A histidine sat on a helix at the heart of this site, with a leucine beside it and charged side chains a turn or two away. It belonged to our target, small ribosomal subunit protein eS12 from Caenorhabditis elegans.

The target sequence was: MSDAGGDVQVAPAAVAQGPMDKEGALRAVLRAAHHADGLAKGLHETCKALDKREAHFCVLAENCDEPQYVKLVETLCAEHQIPLIKVADKKIIGEYCGLCKYDKEGKARKVVGCSSAVVTNWGNEEQGRAILTDYFASKN

Our binder, an antibody Fv, started as: VH: EVQLVESGGGLVQPGGSLRLSCAASGFDFDDYNMNWVRQAPGKGLEWVSWIEEIEDTIYYADSVKGRFTISRDNAKNSLSLQMNSLRDEDTAVYYCARDATESDLLGMAVWGQGTTVTVSS VL: DIQMTQSPSSVSASVGDRVTITCRASQGIIIMVAWYQQKPGKAPKFLIYAAEFLKSGVPSRFSGSGSGTDFTLTISSLQPEDFATYYCLQTDEFPLTFGGGTKVEIK

I marked binder residues HC or LC for the heavy or light chain and left target residues unprefixed, numbering each chain sequentially rather than by an antibody scheme. Every structure and outcome here was computed from models of the interface, and none was measured. Each candidate was built on, and compared with, the best design so far, our baseline.

## Candidate 1

Variant HC D104V/LC K55N was predicted to behave as a severely compromised binder. HC Asp104 had hydrogen-bonded to Tyr69 and the Leu43 backbone, while LC Lys55 had formed a salt bridge with Glu66. Valine cannot make those hydrogen bonds, and asparagine has no charge. The variant could not be placed reliably on the target, however, so we had no new contacts to inspect.

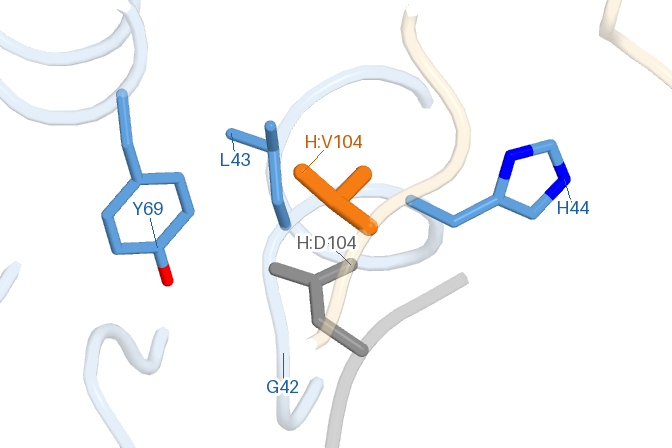
HC D104V is shown with the old side chain gray, the new one orange, and target residues Gly42, Leu43, His44 and Tyr69 blue. Here and below, any dashes link polar atoms that lie close in one sampled model; the text counts only contacts that most of the models share.

## Candidate 2

In this binder, LC F53L boosted predicted binding. Leucine lay against Gln68 and Leu72 just as phenylalanine had, so those contacts alone did not explain the gain. Nearby, LC Tyr49 and LC Ser56 acquired hydrogen bonds to Glu66, perhaps because the smaller side chain let the loop settle differently. This became the baseline.

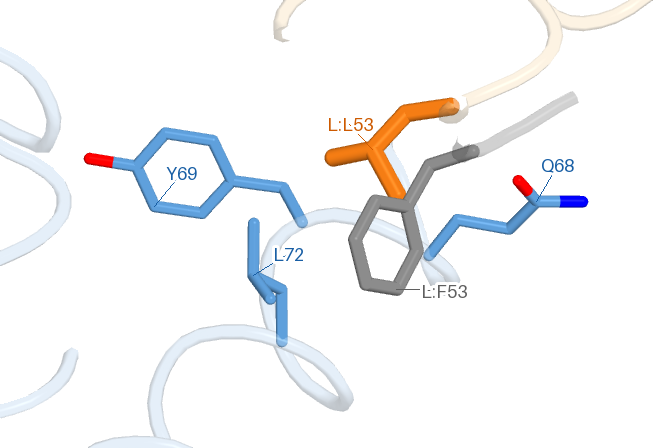
LC F53L is shown with Gln68, Tyr69 and Leu72.

## Candidate 3

With HC S103A/LC L54I present, the binder's modelled hold on the target stayed about the same. HC Ala103 gave up serine's hydrogen bond to the Gly113 backbone but touched Cys114. LC Ile54 kept its bond to Gln68, made through its own backbone. Both modest changes seemed tolerated, though neither was carried forward.

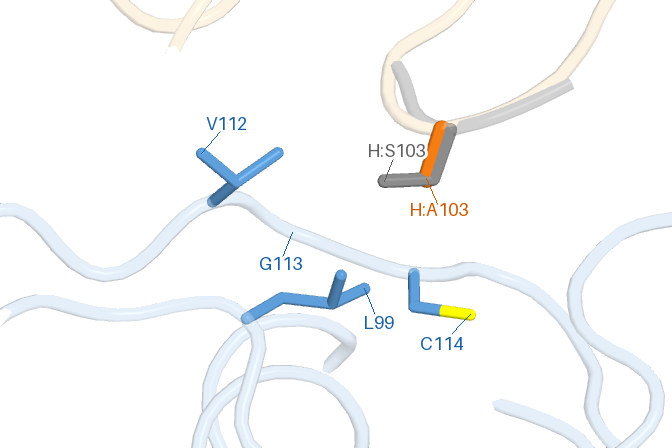
HC S103A is shown with Leu99, Val112, Gly113 and Cys114.

## Candidate 4

Variant HC E53S/LC I30L behaved in the prediction as an improved binder. HC Ser53 only grazed Val112, where glutamate had rested. LC Leu30 kept isoleucine's contacts with Cys47 and Lys48 and also reached Asp51. Either that extra reach or the removal of a charge beside hydrophobic Val112 could have helped. Both substitutions entered the baseline.

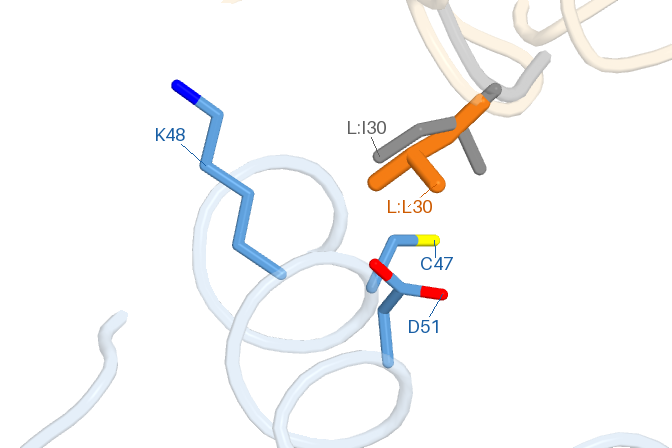
LC I30L is shown with Cys47, Lys48 and Asp51.

## Candidate 5

In this binder, HC I54A/LC D92N reduced predicted binding. HC Ile54 had leaned on Cys100 and Val112, whereas alanine merely brushed Lys101. LC Asn92 still hydrogen-bonded to His44 but lost aspartate's salt bridge and backbone bond to Lys48. Packing and charge pairing disappeared together, so we could not apportion the cost.

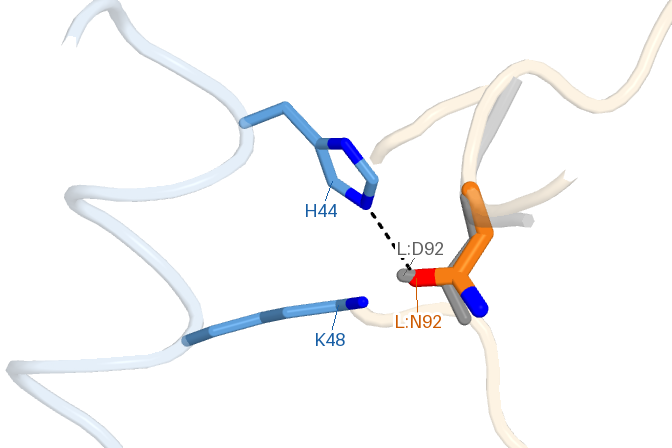
LC D92N is shown with His44 and Lys48.

## Candidate 6

With HC D104L present, the binder's hold was predicted to loosen. Aspartate had hydrogen-bonded to Tyr69 and to the backbone of Leu43 and His44. Leucine touched Gly42 and Tyr69 but made none of those bonds. The first turn of a helix exposes backbone NH groups, which probably explained the preference for a carboxylate and also fitted the earlier valine result.

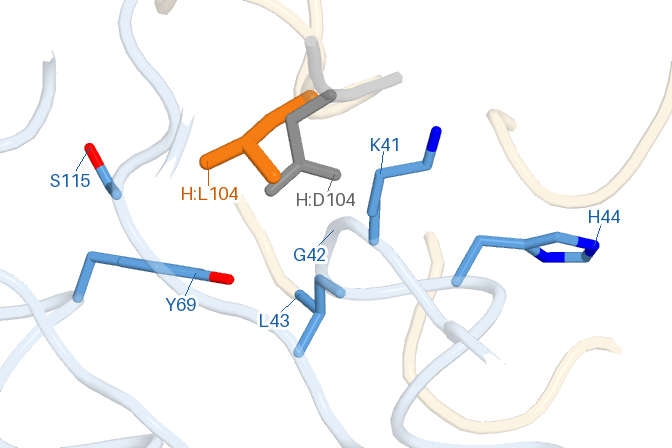
HC D104L is shown with Gly42, Leu43, His44 and Tyr69.

## Candidate 7

Variant HC D31Q/LC L30R was modelled as an improved binder. HC Gln31 exchanged aspartate's salt bridge with Lys91 for packing against Val112 and hydrogen bonds to the backbone of Val111 and Gly113. LC Arg30 kept leucine's contacts and added a salt bridge with Asp51, although LC Asp92 lost its bridge with Lys48. Arginine's long stem and charged tip plausibly suited this helix, but either substitution could have driven the gain. Both joined the baseline.

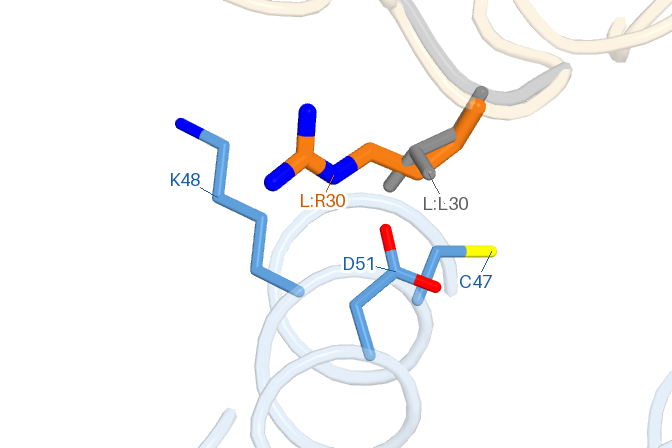
LC L30R is shown with Cys47, Lys48 and Asp51.

## Candidate 8

In this binder, HC E102N reduced computed binding. Asparagine still lay against Lys90 and Gly113, but a hydrogen bond to Lys90 replaced glutamate's salt bridge. HC Asp104 and HC Leu105 also lost contacts with His44. Because this substitution came alone, it suggested that glutamate's charge, reach or both mattered.

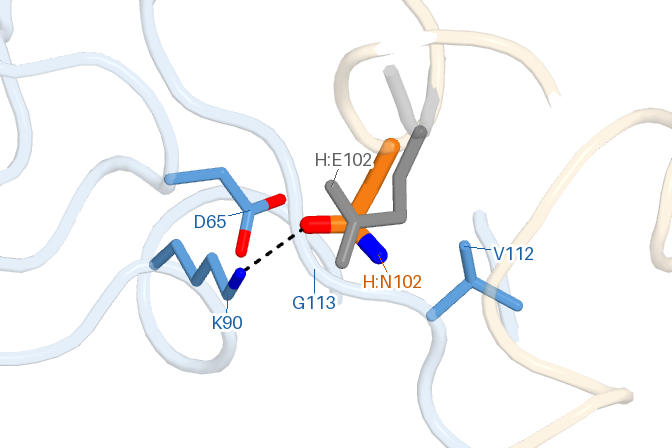
HC E102N is shown with Asp65, Lys90, Val112 and Gly113.

## Candidate 9

Once HC E102N/LC L54N was present, the binder's predicted hold loosened. The salt bridge with Lys90 again gave way to a hydrogen bond, while LC Asn54 preserved leucine's backbone bond to Gln68. Given the previous candidate, the heavy-chain substitution was probably enough to account for the decline.

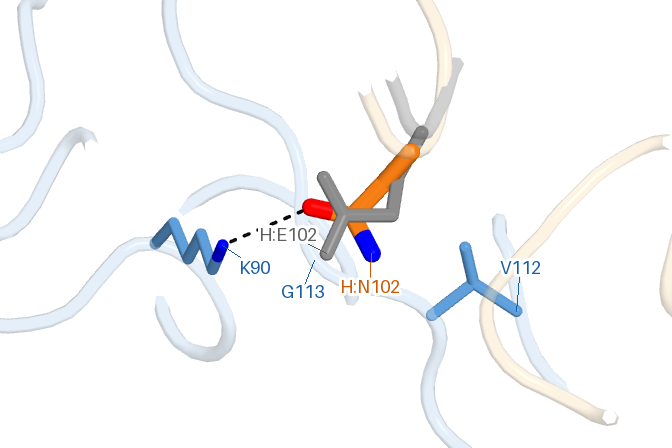
HC E102N is shown with Lys90, Val112 and Gly113.

## Candidate 10

Variant LC R30L/T91Y was predicted to behave as a compromised binder. LC Leu30 retained the helix packing but lost the salt bridge with Asp51. LC Tyr91 kept threonine's backbone bond to His44 and added packing there, and LC Asp92 regained its bridge with Lys48. Either these gains fell short of replacing arginine, or tyrosine carried its own cost.

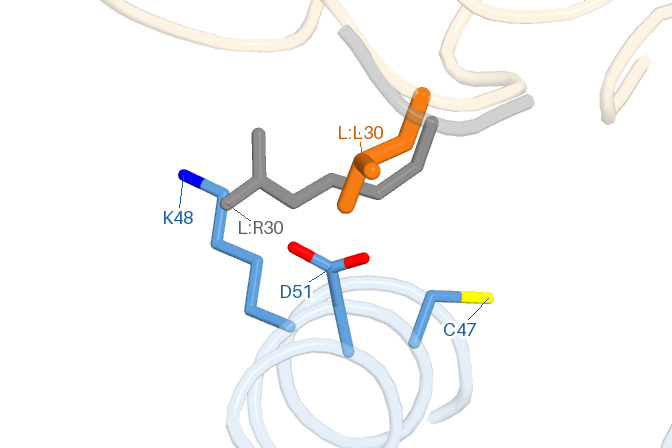
LC R30L is shown with Cys47, Lys48 and Asp51.

## Candidate 11

In this binder, HC Q31N/LC R30Q reduced modelled binding. HC Asn31, a methylene shorter than glutamine, reached the Gly113 backbone but lost Val111 and Val112. LC Gln30 hydrogen-bonded to Asp51 and the Cys47 backbone in place of arginine's salt bridge. Simply keeping both positions polar was apparently insufficient.

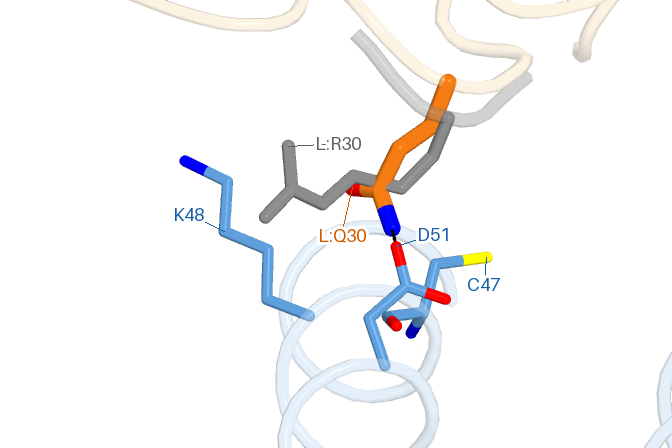
LC R30Q is shown with Cys47, Lys48 and Asp51.

## Candidate 12

With HC E102W/LC Y49M present, the binder's hold was predicted to loosen sharply. HC Trp102 spread across Asn63, Cys64 and Asp65 as well as Lys90 and Gly113, but forfeited the Lys90 salt bridge. LC Met49 rested against Glu66 without tyrosine's hydrogen bond. Both substitutions set largely nonpolar groups against charged residues, a likely cost despite the broader contact.

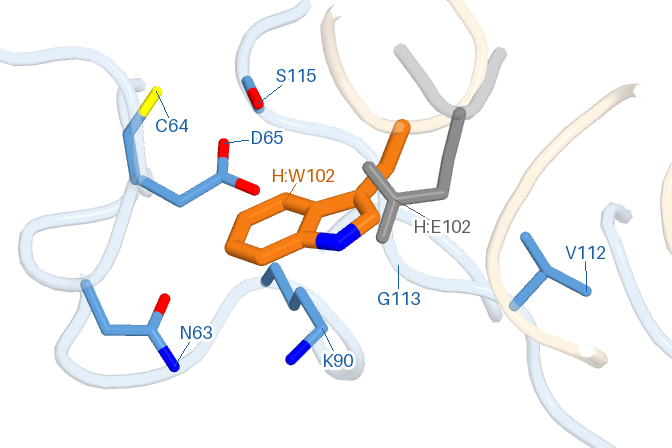
HC E102W is shown with Asn63, Cys64, Asp65, Lys90 and Gly113.

## Candidate 13

Variant LC R30L/M32F behaved in the model as a compromised binder. LC Phe32 touched Leu43, His44 and Cys47, where methionine had touched only His44, but LC Leu30 lost Asp51 altogether. As in candidate 10, extra aromatic packing did not appear to compensate for removing arginine.

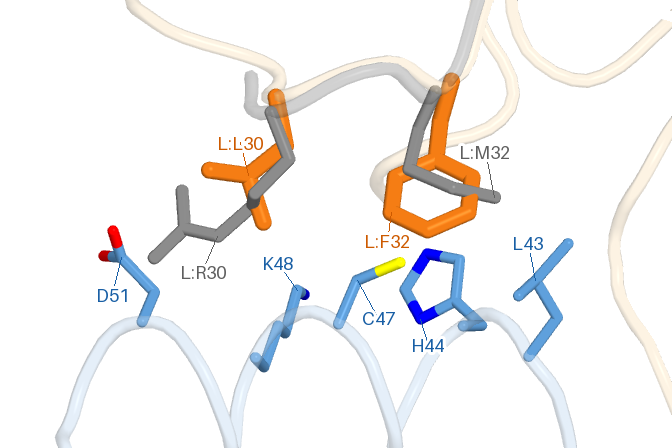
LC R30L/M32F is shown with Leu43, His44, Cys47, Lys48 and Asp51.

## Candidate 14

In this binder, HC D56G/LC R30F slightly reduced predicted binding. HC position 56 had no lasting contact with the target before or after. LC Phe30 covered Cys47 and Asp51 but lost the salt bridge and the Lys48 contact. The ring may have partly stood in for arginine, though the contacts did not clearly explain why the penalty was so mild.

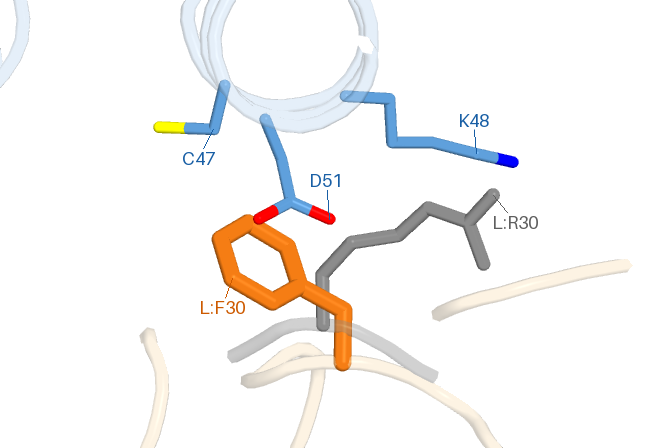
LC R30F is shown with Cys47, Lys48 and Asp51.

## Candidate 15

Once HC S103L/LC L54S was present, the binder's computed hold loosened greatly. HC Leu103 reached Lys41 and Leu99 but lost serine's bond to Gly113, and HC Gln31, HC Ile54 and HC Glu102 each lost some packing. LC Ser54 kept the backbone bond to Gln68. Since alanine had been tolerated at HC 103, crowding seemed likelier than the missing hydrogen bond, though the light-chain substitution could have contributed.

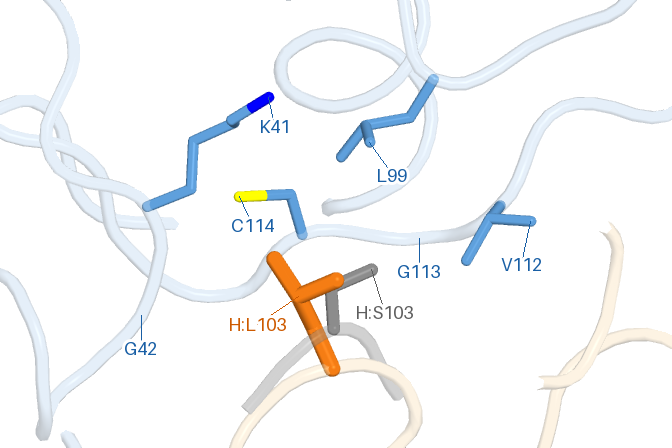
HC S103L is shown with Lys41, Leu99, Gly113 and Cys114.

## Candidate 16

Variant HC D28T/Q31D was modelled as a compromised binder. Neither residue at HC 28 engaged the target consistently. HC Asp31 only skimmed Val111 and Val112, without glutamine's bonds to the target backbone. That pointed toward HC 31, where aspartate was shorter and had no amide to donate a hydrogen bond.

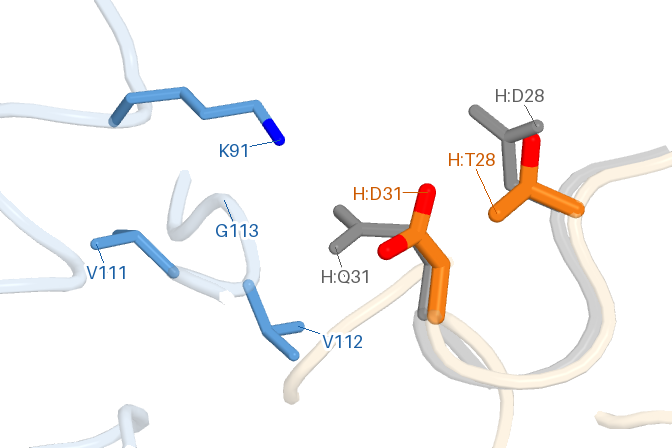
HC D28T/Q31D is shown with Lys91, Val111, Val112 and Gly113.

## Candidate 17

In this binder, HC S53F/S103M reduced predicted binding. HC Phe53 settled against Val112, which serine had scarcely reached. HC Met103 traded Gly113 and Cys114 for Lys41, Leu99 and Val112. Meanwhile, HC Gln31 lost its bond to Gly113, and HC Ile54 lost Cys100 and Val112. The added bulk may have displaced well-seated neighbours.

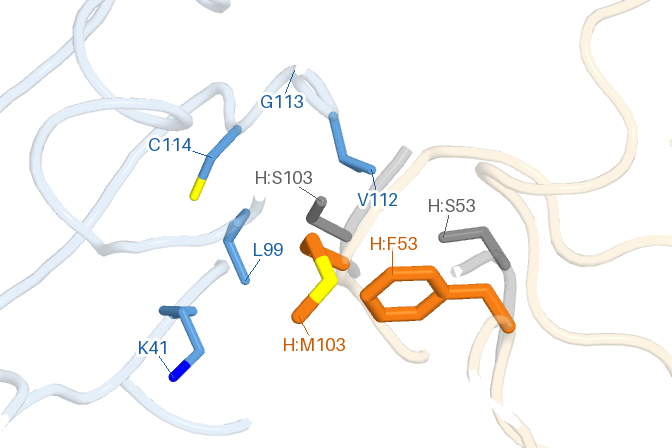
HC S53F/S103M is shown with Lys41, Leu99, Val112, Gly113 and Cys114.

## Candidate 18

With HC Q31D/S53E present, the binder's hold was expected to loosen. Both positions had returned to their starting residues. HC Asp31 recovered the Lys91 salt bridge but surrendered glutamine's contacts from Val111 to Gly113, while HC Glu53, like serine, hardly met Val112. Even with additional salt bridges to Lys110, charge pairing seemed a poor exchange for a close fit along that loop.

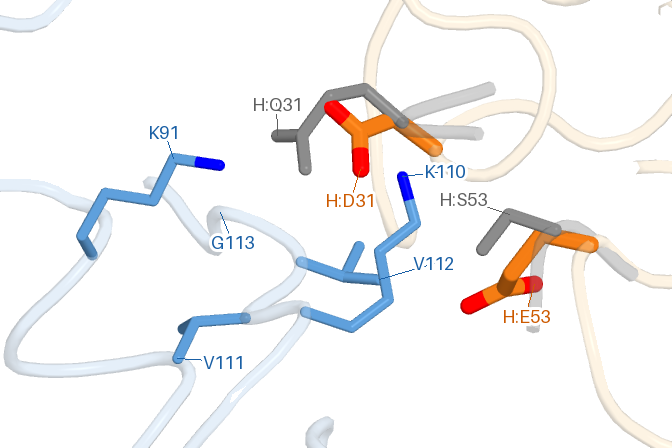
HC Q31D/S53E is shown with Lys91, Lys110, Val111, Val112 and Gly113.

## What the predictions favored

The best design overall was candidate 7, which carried HC D31Q/E53S and LC I30R/F53L relative to the start. It was predicted to bind far better than the starting design, and its interface was modelled with confidence.

Its sequence was: VH: EVQLVESGGGLVQPGGSLRLSCAASGFDFDQYNMNWVRQAPGKGLEWVSWIESIEDTIYYADSVKGRFTISRDNAKNSLSLQMNSLRDEDTAVYYCARDATESDLLGMAVWGQGTTVTVSS VL: DIQMTQSPSSVSASVGDRVTITCRASQGIRIMVAWYQQKPGKAPKFLIYAAELLKSGVPSRFSGSGSGTDFTLTISSLQPEDFATYYCLQTDEFPLTFGGGTKVEIK

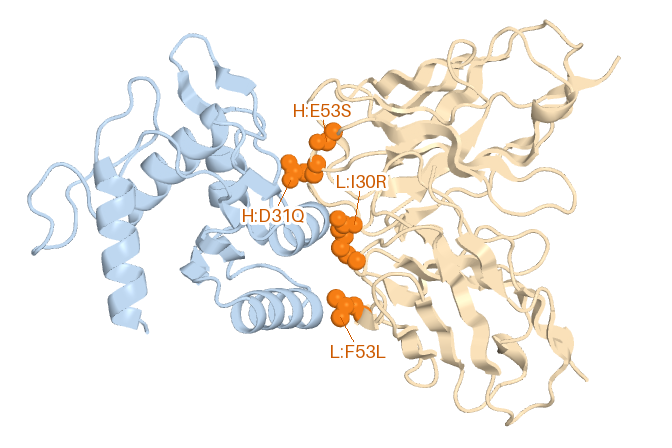
The whole final complex is shown with the target pale blue, the binder pale orange, and side chains that differ from the start as orange spheres.

So what did this target want? In the third heavy-chain binding loop, the predictions favored two acids around a small residue: HC Asp104 for the backbone of Leu43 and His44, HC Glu102 for Lys90, and serine or alanine at HC 103. Single substitutions supported both acids, as well as leucine over phenylalanine at LC 53, against Gln68 and Leu72.

Paired substitutions pointed, less directly, to glutamine at HC 31 for the backbone of Val111 and Gly113, and to arginine at LC 30 for helix packing and a salt bridge with Asp51. They were also consistent with keeping HC 53 small, HC Ile54 against the patch around Val112, LC Asp92 beside His44 and Lys48, and LC Tyr49 and LC Lys55 as polar partners for Glu66.

The predictions disfavored bulk at HC 103, shorter side chains at HC 31, and nonpolar or neutral replacements for the key charges. Several candidates touched more of the target at a substituted position and still fared worse. The models generally favored side chains whose length, charge and hydrogen bonding matched their target partners while leaving neighbouring contacts in place.